# Substitutions in a minibinder against sigma-24

Sigma-24 from Bacillota is a sigma factor, a subunit that helps bacterial RNA polymerase recognize promoters. The site considered here is mostly helical and mixes hydrophobic side chains with many charged ones.

The target sequence, possibly just one domain of the protein: MNDHELLAGIKQKNESCYEMLVEKYMRYVAAIISRVAGRRLNNYDIEEISSETFIKIWMNSQKIVLKGESLKAYLAMSARNNTLNVLRDRQKRQEDVLNEELISSDSVEAYVMLEEENKDINETLSELPELEREILVRRYFNQEKIKDIAEKVGIDEKAVSARIGRSKNKLKMMLSKKGLL

The 94-residue starting binder: MDFEEFRRRLLGDDGDDDDEDVAEGANEVWLRARVGGELIELTPRTAYSEGFQKVFEAAQTDPKVREALKKYLLRMRELLGDDEEINEMLAYLN

This is the structural model for those sequences.
């Protein structure tokens, strides 16, 4: 049964179609969540976000339009968004509790926040595709010119410039959702 | 280069970039849309920007914005080649 047929069944509230979709994509969705979260979520958290991702498809199926051959793209986007929202909510709660308990120790609080910020930025960079991460490091750490980067990685300069812009904006969005901007 | 300077350049505004080191055509406006009274312009460099996000959300309910955003993404795919994230966004908008 292809994904168009599964989605059509889910829109008609066919539970067997839903169970088939979950079985087909459960490992894929969990892998996406694990890649996005890194070490910040345990297996129980990954299972919970996976369930939420599939439940949202069931609940919102009427709004889903599949023009391609598979739901992989939709599931990946939904899983990434759900994971980032969970990470943002946890970061804010941890910061609130930490701030109340450490109000009397400014230097320790400042040091802890700085370490967490650098750690999260490094983890966020590692979430980028290898090509995009290489381009950003070459551009901003090595200060290489766009022309030289393009020659080294074998893609044209306009594409390098577009990937830099997209990757930079994506990093800012990801860090903002984590509460680090 | 130390990591603090790398972080500052990476997260900073365009003021840290060398304007002469921007590829020709990379700042060409590919999409103009009025969203909530604000004129938003998108270029090859502005995917995932705040303006892009506003256009993407508006595309959920406005077919004219949706078609314009699809054209922008198709042109981006032509530039970048087959790209999973662009394909995901196109599939979602269709």
């Amino acid at each position: 049964m292809n994904d168009h047929e599964l989605l059509a069944g889910i829109k008609q509230k066919n539970e067997s179609c839903y169970e088939m979709l979950v079985e087909k994509y459960m490992r894929y969705v969990a892998a996406i969540i694990s890649r996005v979260a890194g070490r910040r979520l345990n297996n129980y958290d990954i299972e919970e976000i996976s369930s939420e991702t599939f439940i949202k498809i069931w609940m919102n199926s009427q709004k889903i339009v599949l023009k391609g051959e598979s739901l992989k793209a939709y599931l990946a986007m939904s899983a990434r968004n759900n994971t980032l929202n969970v990470l943002r909510d946890r970061q804010k709660r941890q910061e609130d509790v930490l701030n109340e308990e450490l109000i009397s120790s400014d230097s320790v609080e400042a040091y802890v926040m700085l370490e967490e910020e650098n750690k999260d930025i490094n983890e966020t960079l590692s979430e980028l595709p290898e090509l995009e991460r290489e381009i950003l490091v070459r551009r901003y750490f090595n200060q290489e010119k766009i022309k030289d980067i393009a020659e080294k990685v074998g893609i044209d300069e306009k594409a390098v410039s577009a990937r830099i812009g997209r990757s930079k904006n994506k990093l800012k969005m990801m860090l903002s959702k984590k509460g680090l901007l | 280069m130390d990591f603090e300077e790398f972080r500052r350049r990476l997260l900073g505004d365009d003021g840290d970039d060398d304007d002469e080191d921007v590829a020709e055509g990379a700042n060409e406006v590919w999409l103009r849309a009025r969203v909530g009274g604000e004129l938003i312009e998108l270029t090859p460099r502005t995917a995932y920007s705040e303006g892009f996000q506003k256009v993407f959300e508006a595309a959920q309910t406005d077919p004219k914005v949706r078609e314009a955003l699809k054209k922008y993404l198709l042109r981006m795919r032509e530039l970048l080649g087959d790209d999973e994230e662009i394909n995901e966004m196109l599939a979602y908008l269709n």

Every structure here is computed, and every change in binding reflects how a prediction model rates the interface, with nothing measured. Each mutant is built on and compared with the working design, the best binder so far. Substitutions are always in the binder.

## Phe3Lys + Tyr48Trp + Leu79Val

What happens when three hydrophobic residues change at once? The modelled interface deteriorates, and the mutant cannot be placed reliably on the target.

In the starting binder, loop residue Tyr48 rests against the target's Arg166, Asn169, Lys170 and Met173. Leu79, in helix 3, meets target Lys158 and Ala159, while Phe3 makes only glancing contact. A larger ring or shorter branch may fit poorly, but no single cause can be picked out.

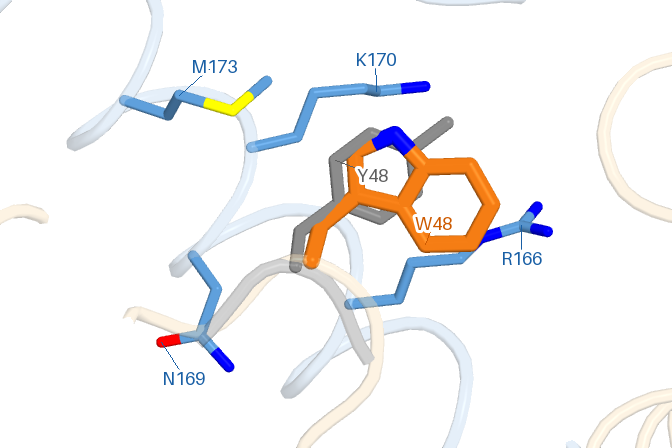
Tyr48Trp beside target Arg166, Asn169, Lys170 and Met173, with the old side chain gray, the new one orange and target residues blue. Here and below, any dashes link polar atoms that lie close in one sampled model; only those that persist from model to model count as bonds in the text.

## Ala47Val + Gln53Met + Leu80Ala

How does this set of nonpolar replacements fare? Predicted affinity falls.

Valine keeps the contacts of the binder's Ala47, but Met53 loses glutamine's contact with target Met173. Shortening Leu80, at the end of helix 3, removes its packing against target Ala159 and Arg163, although backbone hydrogen bonding persists. That lost packing is a plausible cost.

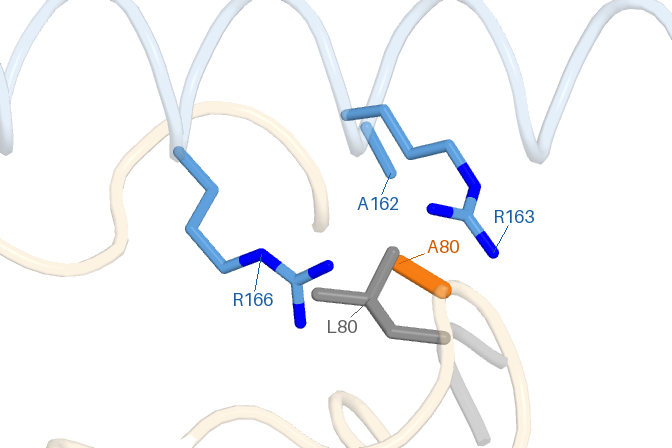
Leu80Ala with target Ala162, Arg163 and Arg166.

## Glu20Asp + Ala47Glu

What do these acidic loop residues bring? The modelled interface improves, and this mutant becomes the working design.

Like alanine, Glu47 lies against target Arg166 and hydrogen-bonds to Asn169 through its backbone, but its carboxylate adds a salt bridge to the arginine. The binder's Glu85 now pairs with Arg166 too. Asp20 only grazes target Ile146, so charge pairing is the likelier explanation, though neither substitution is tested alone.

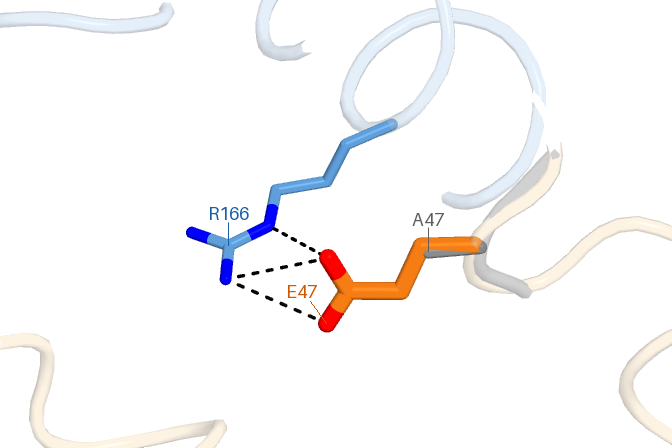
Ala47Glu next to target Arg166.

## Asp13Gln + Pro44Met

Does binding respond to these loop changes? The pair is predicted to be harmless, with no clear gain, and is not kept.

Gln13 gives up aspartate's salt bridge to target Lys172, while Met44 leans on target Lys158, which proline only brushed. Either the effects offset each other or neither matters much.

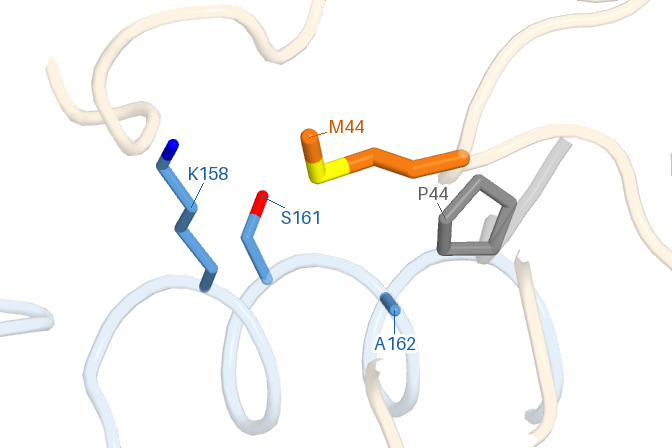
Pro44Met near target Lys158, Ser161 and Ala162.

## Glu24Gln + Asp83Glu + Glu85Asn

What follows from neutralizing two acids and lengthening another? The combination is predicted to impair binding.

Binder Asp83, just before helix 4, forms salt bridges with target Arg163 and Arg166, and Glu85 does so with Arg166 and Lys170. Neither replacement holds a steady contact, while position 24 remains marginal. Since Glu83 is still negative, this basic patch seems to need well-placed charge.

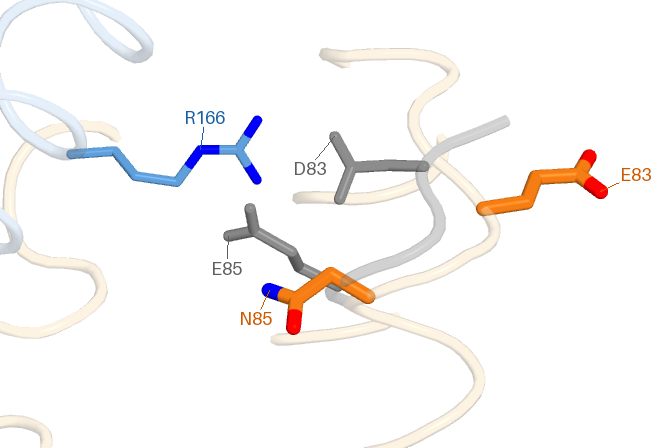
Asp83Glu and Glu85Asn around target Arg166.

## Asp21Phe + Glu24Pro + Lys71Ala

And if three charged side chains become nonpolar? Predicted affinity rises, and all three substitutions join the working design.

In the binder's long loop, Asp21 touched target Lys145 and hydrogen-bonded to the backbone of Ile146. Phe21 instead lies against target Arg139, Glu144 and Lys145, whose carbon chains can support a ring. Binder Asp20 gains a salt bridge to Lys145 and a backbone hydrogen bond with Ile146. Pro24 makes little contact but may stiffen the loop, and position 71 has no steady partner.

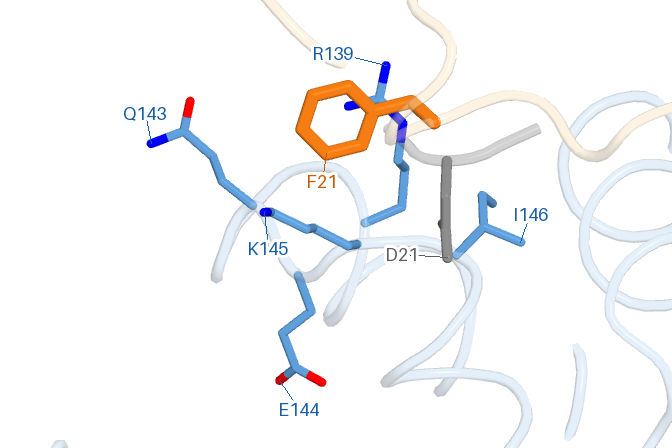
Asp21Phe by target Arg139 and the stretch from Gln143 to Ile146.

## Phe6Arg + Tyr48Glu

Can charges stand in for two aromatic rings? Predicted affinity falls sharply, and no dependable binding pose emerges.

Phe6, in the binder's first helix, had nestled against target Leu125, Tyr140 and Phe141, a hydrophobic surface ill suited to arginine. Glu48 might seem a match for target Arg166 and Lys170, but it lacks tyrosine's broad face. Either change could be responsible.

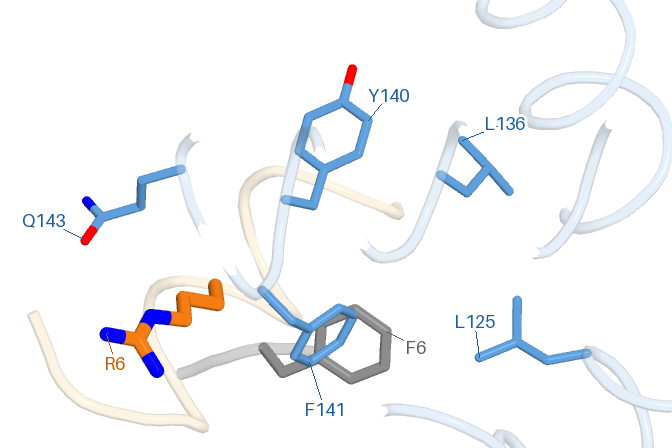
Phe6Arg among target Leu125, Leu136, Tyr140 and Phe141.

## Phe6Met + Tyr48Gly

What about uncharged replacements at the same positions? The modelled interface deteriorates badly.

Met6 touches target Phe141 and Met113 but loses Leu125 and Tyr140. Gly48, with no side chain, only skims target Asn169. Unwanted charge cannot explain this result, which suggests that at least one of the rings matters for its packing.

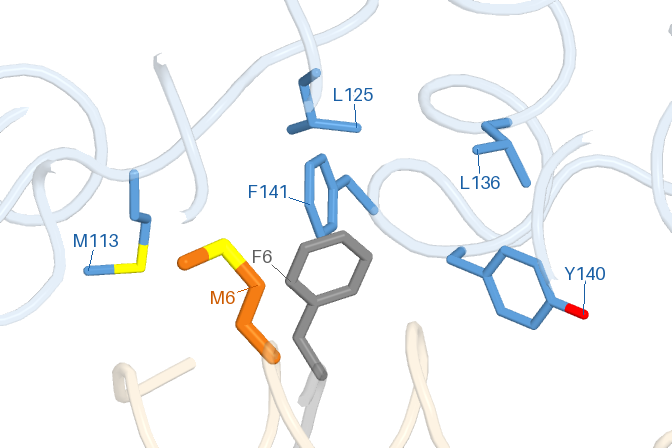
Phe6Met with target Met113, Leu125, Tyr140 and Phe141.

## Asp16Leu + Pro24Ala

How do leucine and alanine do in the long loop? They are predicted to be very harmful, leaving the binder's placement uncertain.

Binder Asp16 had formed salt bridges with target Arg139 and Lys168 and a hydrogen bond with Tyr140. Leucine's side chain can do none of this. Removing Pro24 may also loosen the loop, so the blame cannot be assigned with certainty.

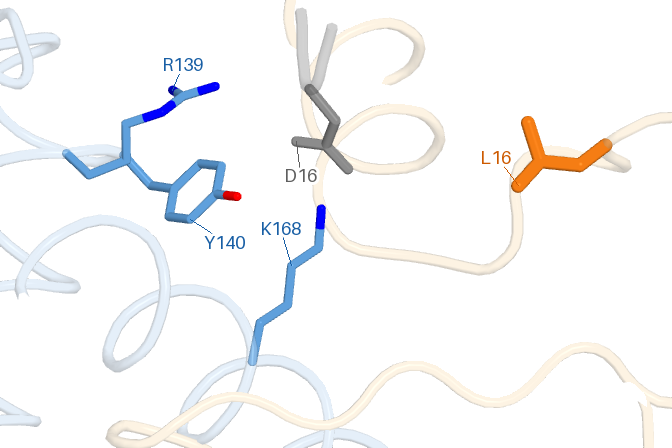
Asp16Leu near target Arg139, Tyr140 and Lys168.

## Gly12Trp + Gly25Gln + Glu28Gln

What comes of giving two loop glycines side chains and neutralizing an acid? Predicted affinity falls.

The binder shifts on the target. Trp12 meets target Arg27 in place of glycine's backbone hydrogen bond to Lys168. Gln25 gains a hydrogen bond to target Lys158, and position 28 loses its faint contact there. Binder Asp20 also lets go of target Lys145 and Ile146, so the added bulk may be displacing the loop.

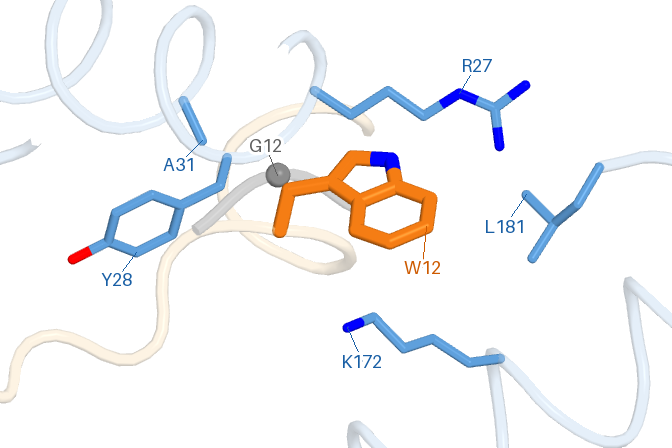
Gly12Trp with target Arg27, Tyr28, Lys172 and Leu181.

## Leu11Ile + Leu79Ile + Leu80Tyr

Are these leucines interchangeable with other hydrophobic residues? The set is predicted to impair binding severely, and the model finds no convincing pose.

Leu11 ends the binder's first helix against target Leu175 and Leu181, while Leu79 and Leu80 cover target Ala159 and its neighbours. Isoleucine branches closer to the backbone and tyrosine is bulkier, so shape may matter as much as hydrophobicity.

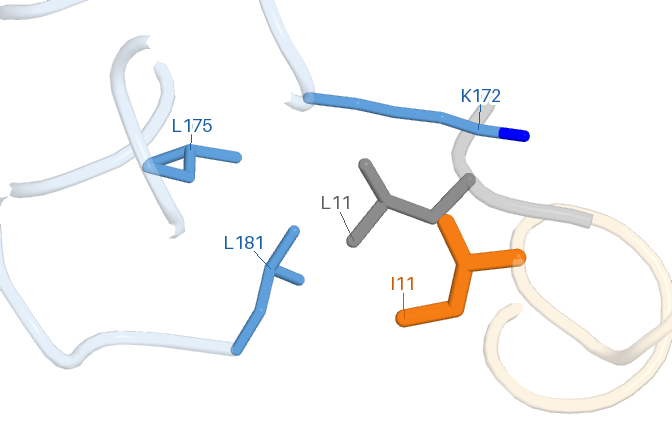
Leu11Ile beside target Lys172, Leu175 and Leu181.

## Phe21Asp + Leu79Phe + Glu85Asp

What if aspartate returns to position 21, alongside a new ring and a shorter acid? Predicted affinity drops steeply.

Asp21 forms a salt bridge with target Arg139 but loses the ring's packing on Glu144 and Lys145. Phe79 trades target Ala159 for Ala162, and Asp85 reaches target Lys170 but no longer Arg166. Any of these losses could outweigh the new charge pair.

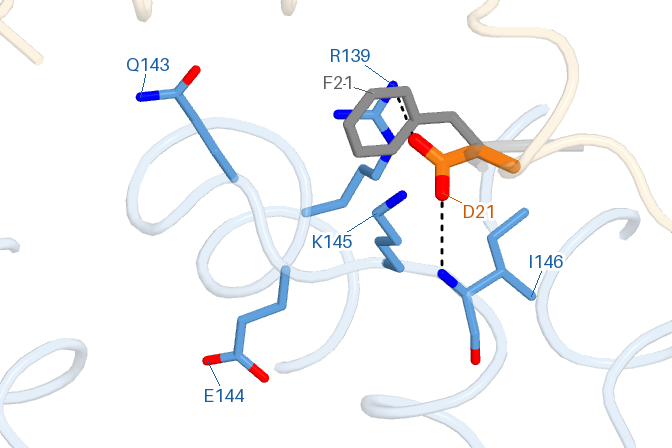
Phe21Asp alongside target Arg139, Glu144, Lys145 and Ile146.

## Ala23Phe + Leu80Phe

What is the effect of two more phenylalanines? The modelled interface deteriorates markedly.

Phe23 touches target Glu157 and Ser161, but loses alanine's contact with Lys158 and its backbone hydrogen bond to Ser161. Phe80 leaves target Ala159 for Ala162 and Arg166, keeping its packing on Arg163 but not the hydrogen bond. Binder Asp20 again releases target Lys145 and Ile146. The rings may be too large for the existing fit.

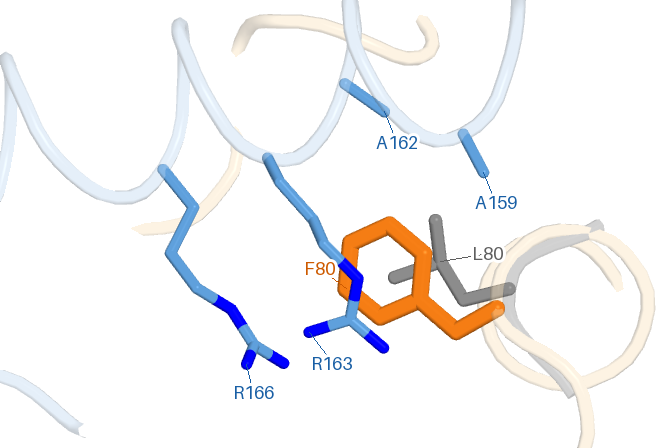
Leu80Phe with target Ala159, Ala162, Arg163 and Arg166.

## Asp2Tyr + Gly12Ser + Arg34Glu

How do changes spread over a helix, a loop and a strand play out? They are predicted to be helpful, and the working design takes on all three.

Asp2 had no steady partner, whereas Tyr2 packs against target Ile46 and Phe141. Nearby, binder Phe6 gains contacts with target Val112 and Val137. Ser12 preserves the backbone hydrogen bond to target Lys168, and position 34 stays out of contact. A broader hydrophobic patch around helix 1 is the most plausible source of the gain.

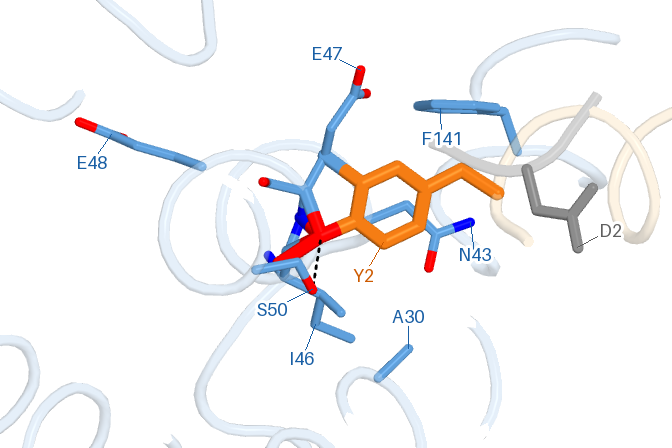
Asp2Tyr near target Ala30, Asn43, Ile46 and Phe141.

## Phe21Met + Glu47Tyr

What happens when one loop loses a ring and another gains one? Predicted affinity falls a long way.

Met21 retains target Arg139 and Lys145 but no longer covers Gln143 and Glu144. Tyr47 still lies on target Arg166, without the salt bridge. Both losses fit the idea that position 21 favors a flat ring and position 47 a negative charge.

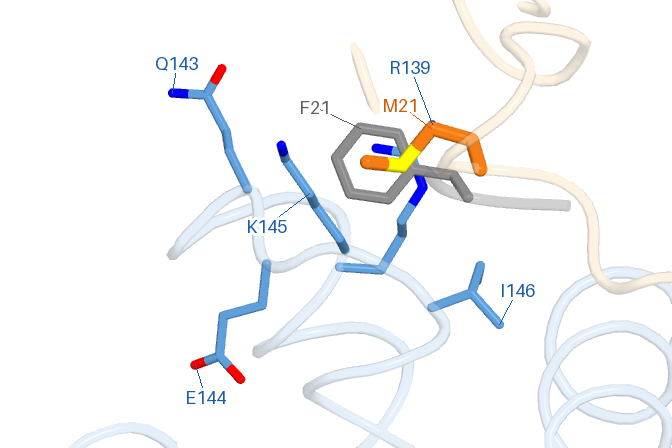
Phe21Met by target Arg139, Gln143, Glu144 and Lys145.

## Gly36Asp + Gln53Met + Glu57Gln

Do changes in a loop and helix 2 register? Predicted affinity is essentially unchanged, so the working design stays.

Binder positions 36 and 57 have no steady target contact, and Met53 grazes target Met173 much as glutamine does. This hints that Gln53Met was not the main problem when it accompanied Ala47Val and Leu80Ala.

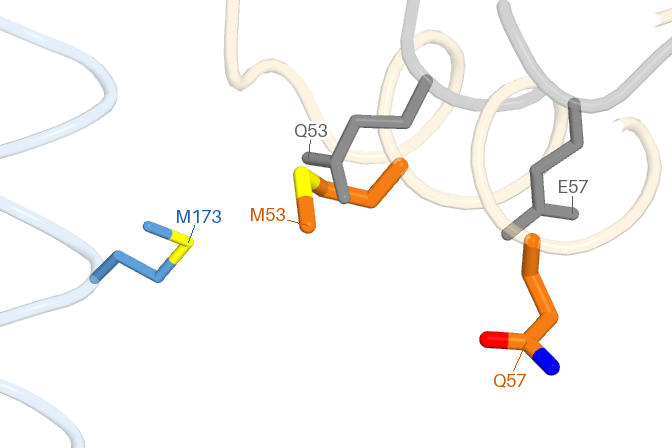
Gln53Met and Glu57Gln, with target Met173.

## Gly36Asp + Glu57Gln + Lys64Glu

What if a charge reversal in helix 3 accompanies two of those substitutions? The modelled interface holds about level, and the mutant is not adopted.

None of these binder positions engages the target steadily before or after, which probably explains the tolerance.

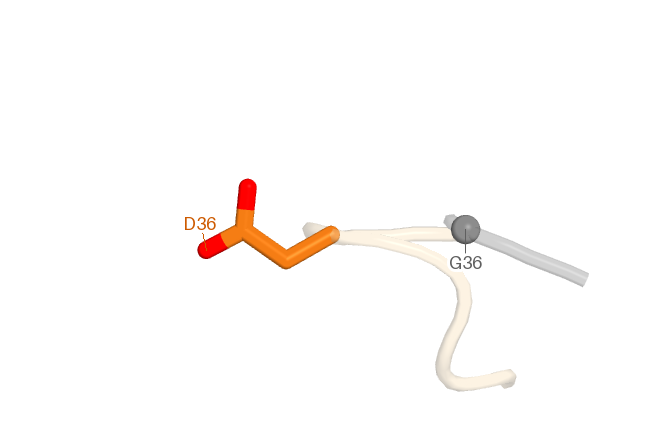
Gly36Asp, with no target residue close enough to draw.

## What this target wants from a binder

The best design carries Asp2Tyr + Gly12Ser + Glu20Asp + Asp21Phe + Glu24Pro + Arg34Glu + Ala47Glu + Lys71Ala. Its modelled interface is confident and far better than the starting one.

Its sequence: MYFEEFRRRLLSDDGDDDDDFVAPGANEVWLRAEVGGELIELTPRTEYSEGFQKVFEAAQTDPKVREALKAYLLRMRELLGDDEEINEMLAYLN

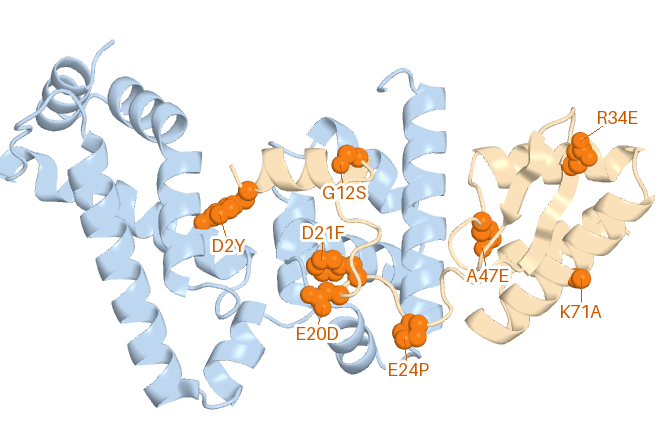
The final complex, with the target pale blue, the binder pale orange and side chains that differ from the start as orange spheres.

Because substitutions came in groups, preferences at single positions are inferences. The predictions favor a hydrophobic face on the binder's first helix: aromatic Tyr2, Phe3 and Phe6 around target Phe141, with Leu10 against target Leu136, Tyr140 and Leu171, and Leu11 against Leu181.

In the long loop, they favor an acid at binder position 16 for target Arg139 and Lys168, a ring at 21 along target Gln143 to Lys145, small residues at 12 and 23, and possibly proline at 24. Around target Arg166 and Lys170, they favor the binder's acidic Glu47, Asp83 and Glu85, with Tyr48 providing packing. Leucines at binder positions 79 and 80 suit the surface around target Ala159.

The changes to avoid, by these predictions, are removing the rings at 6, 21 and 48, neutralizing or resizing the well-paired acids at 16, 47, 83 and 85, and crowding positions 12, 23, 79 or 80. Binder positions 36, 53, 57 and 64 appear to leave more freedom.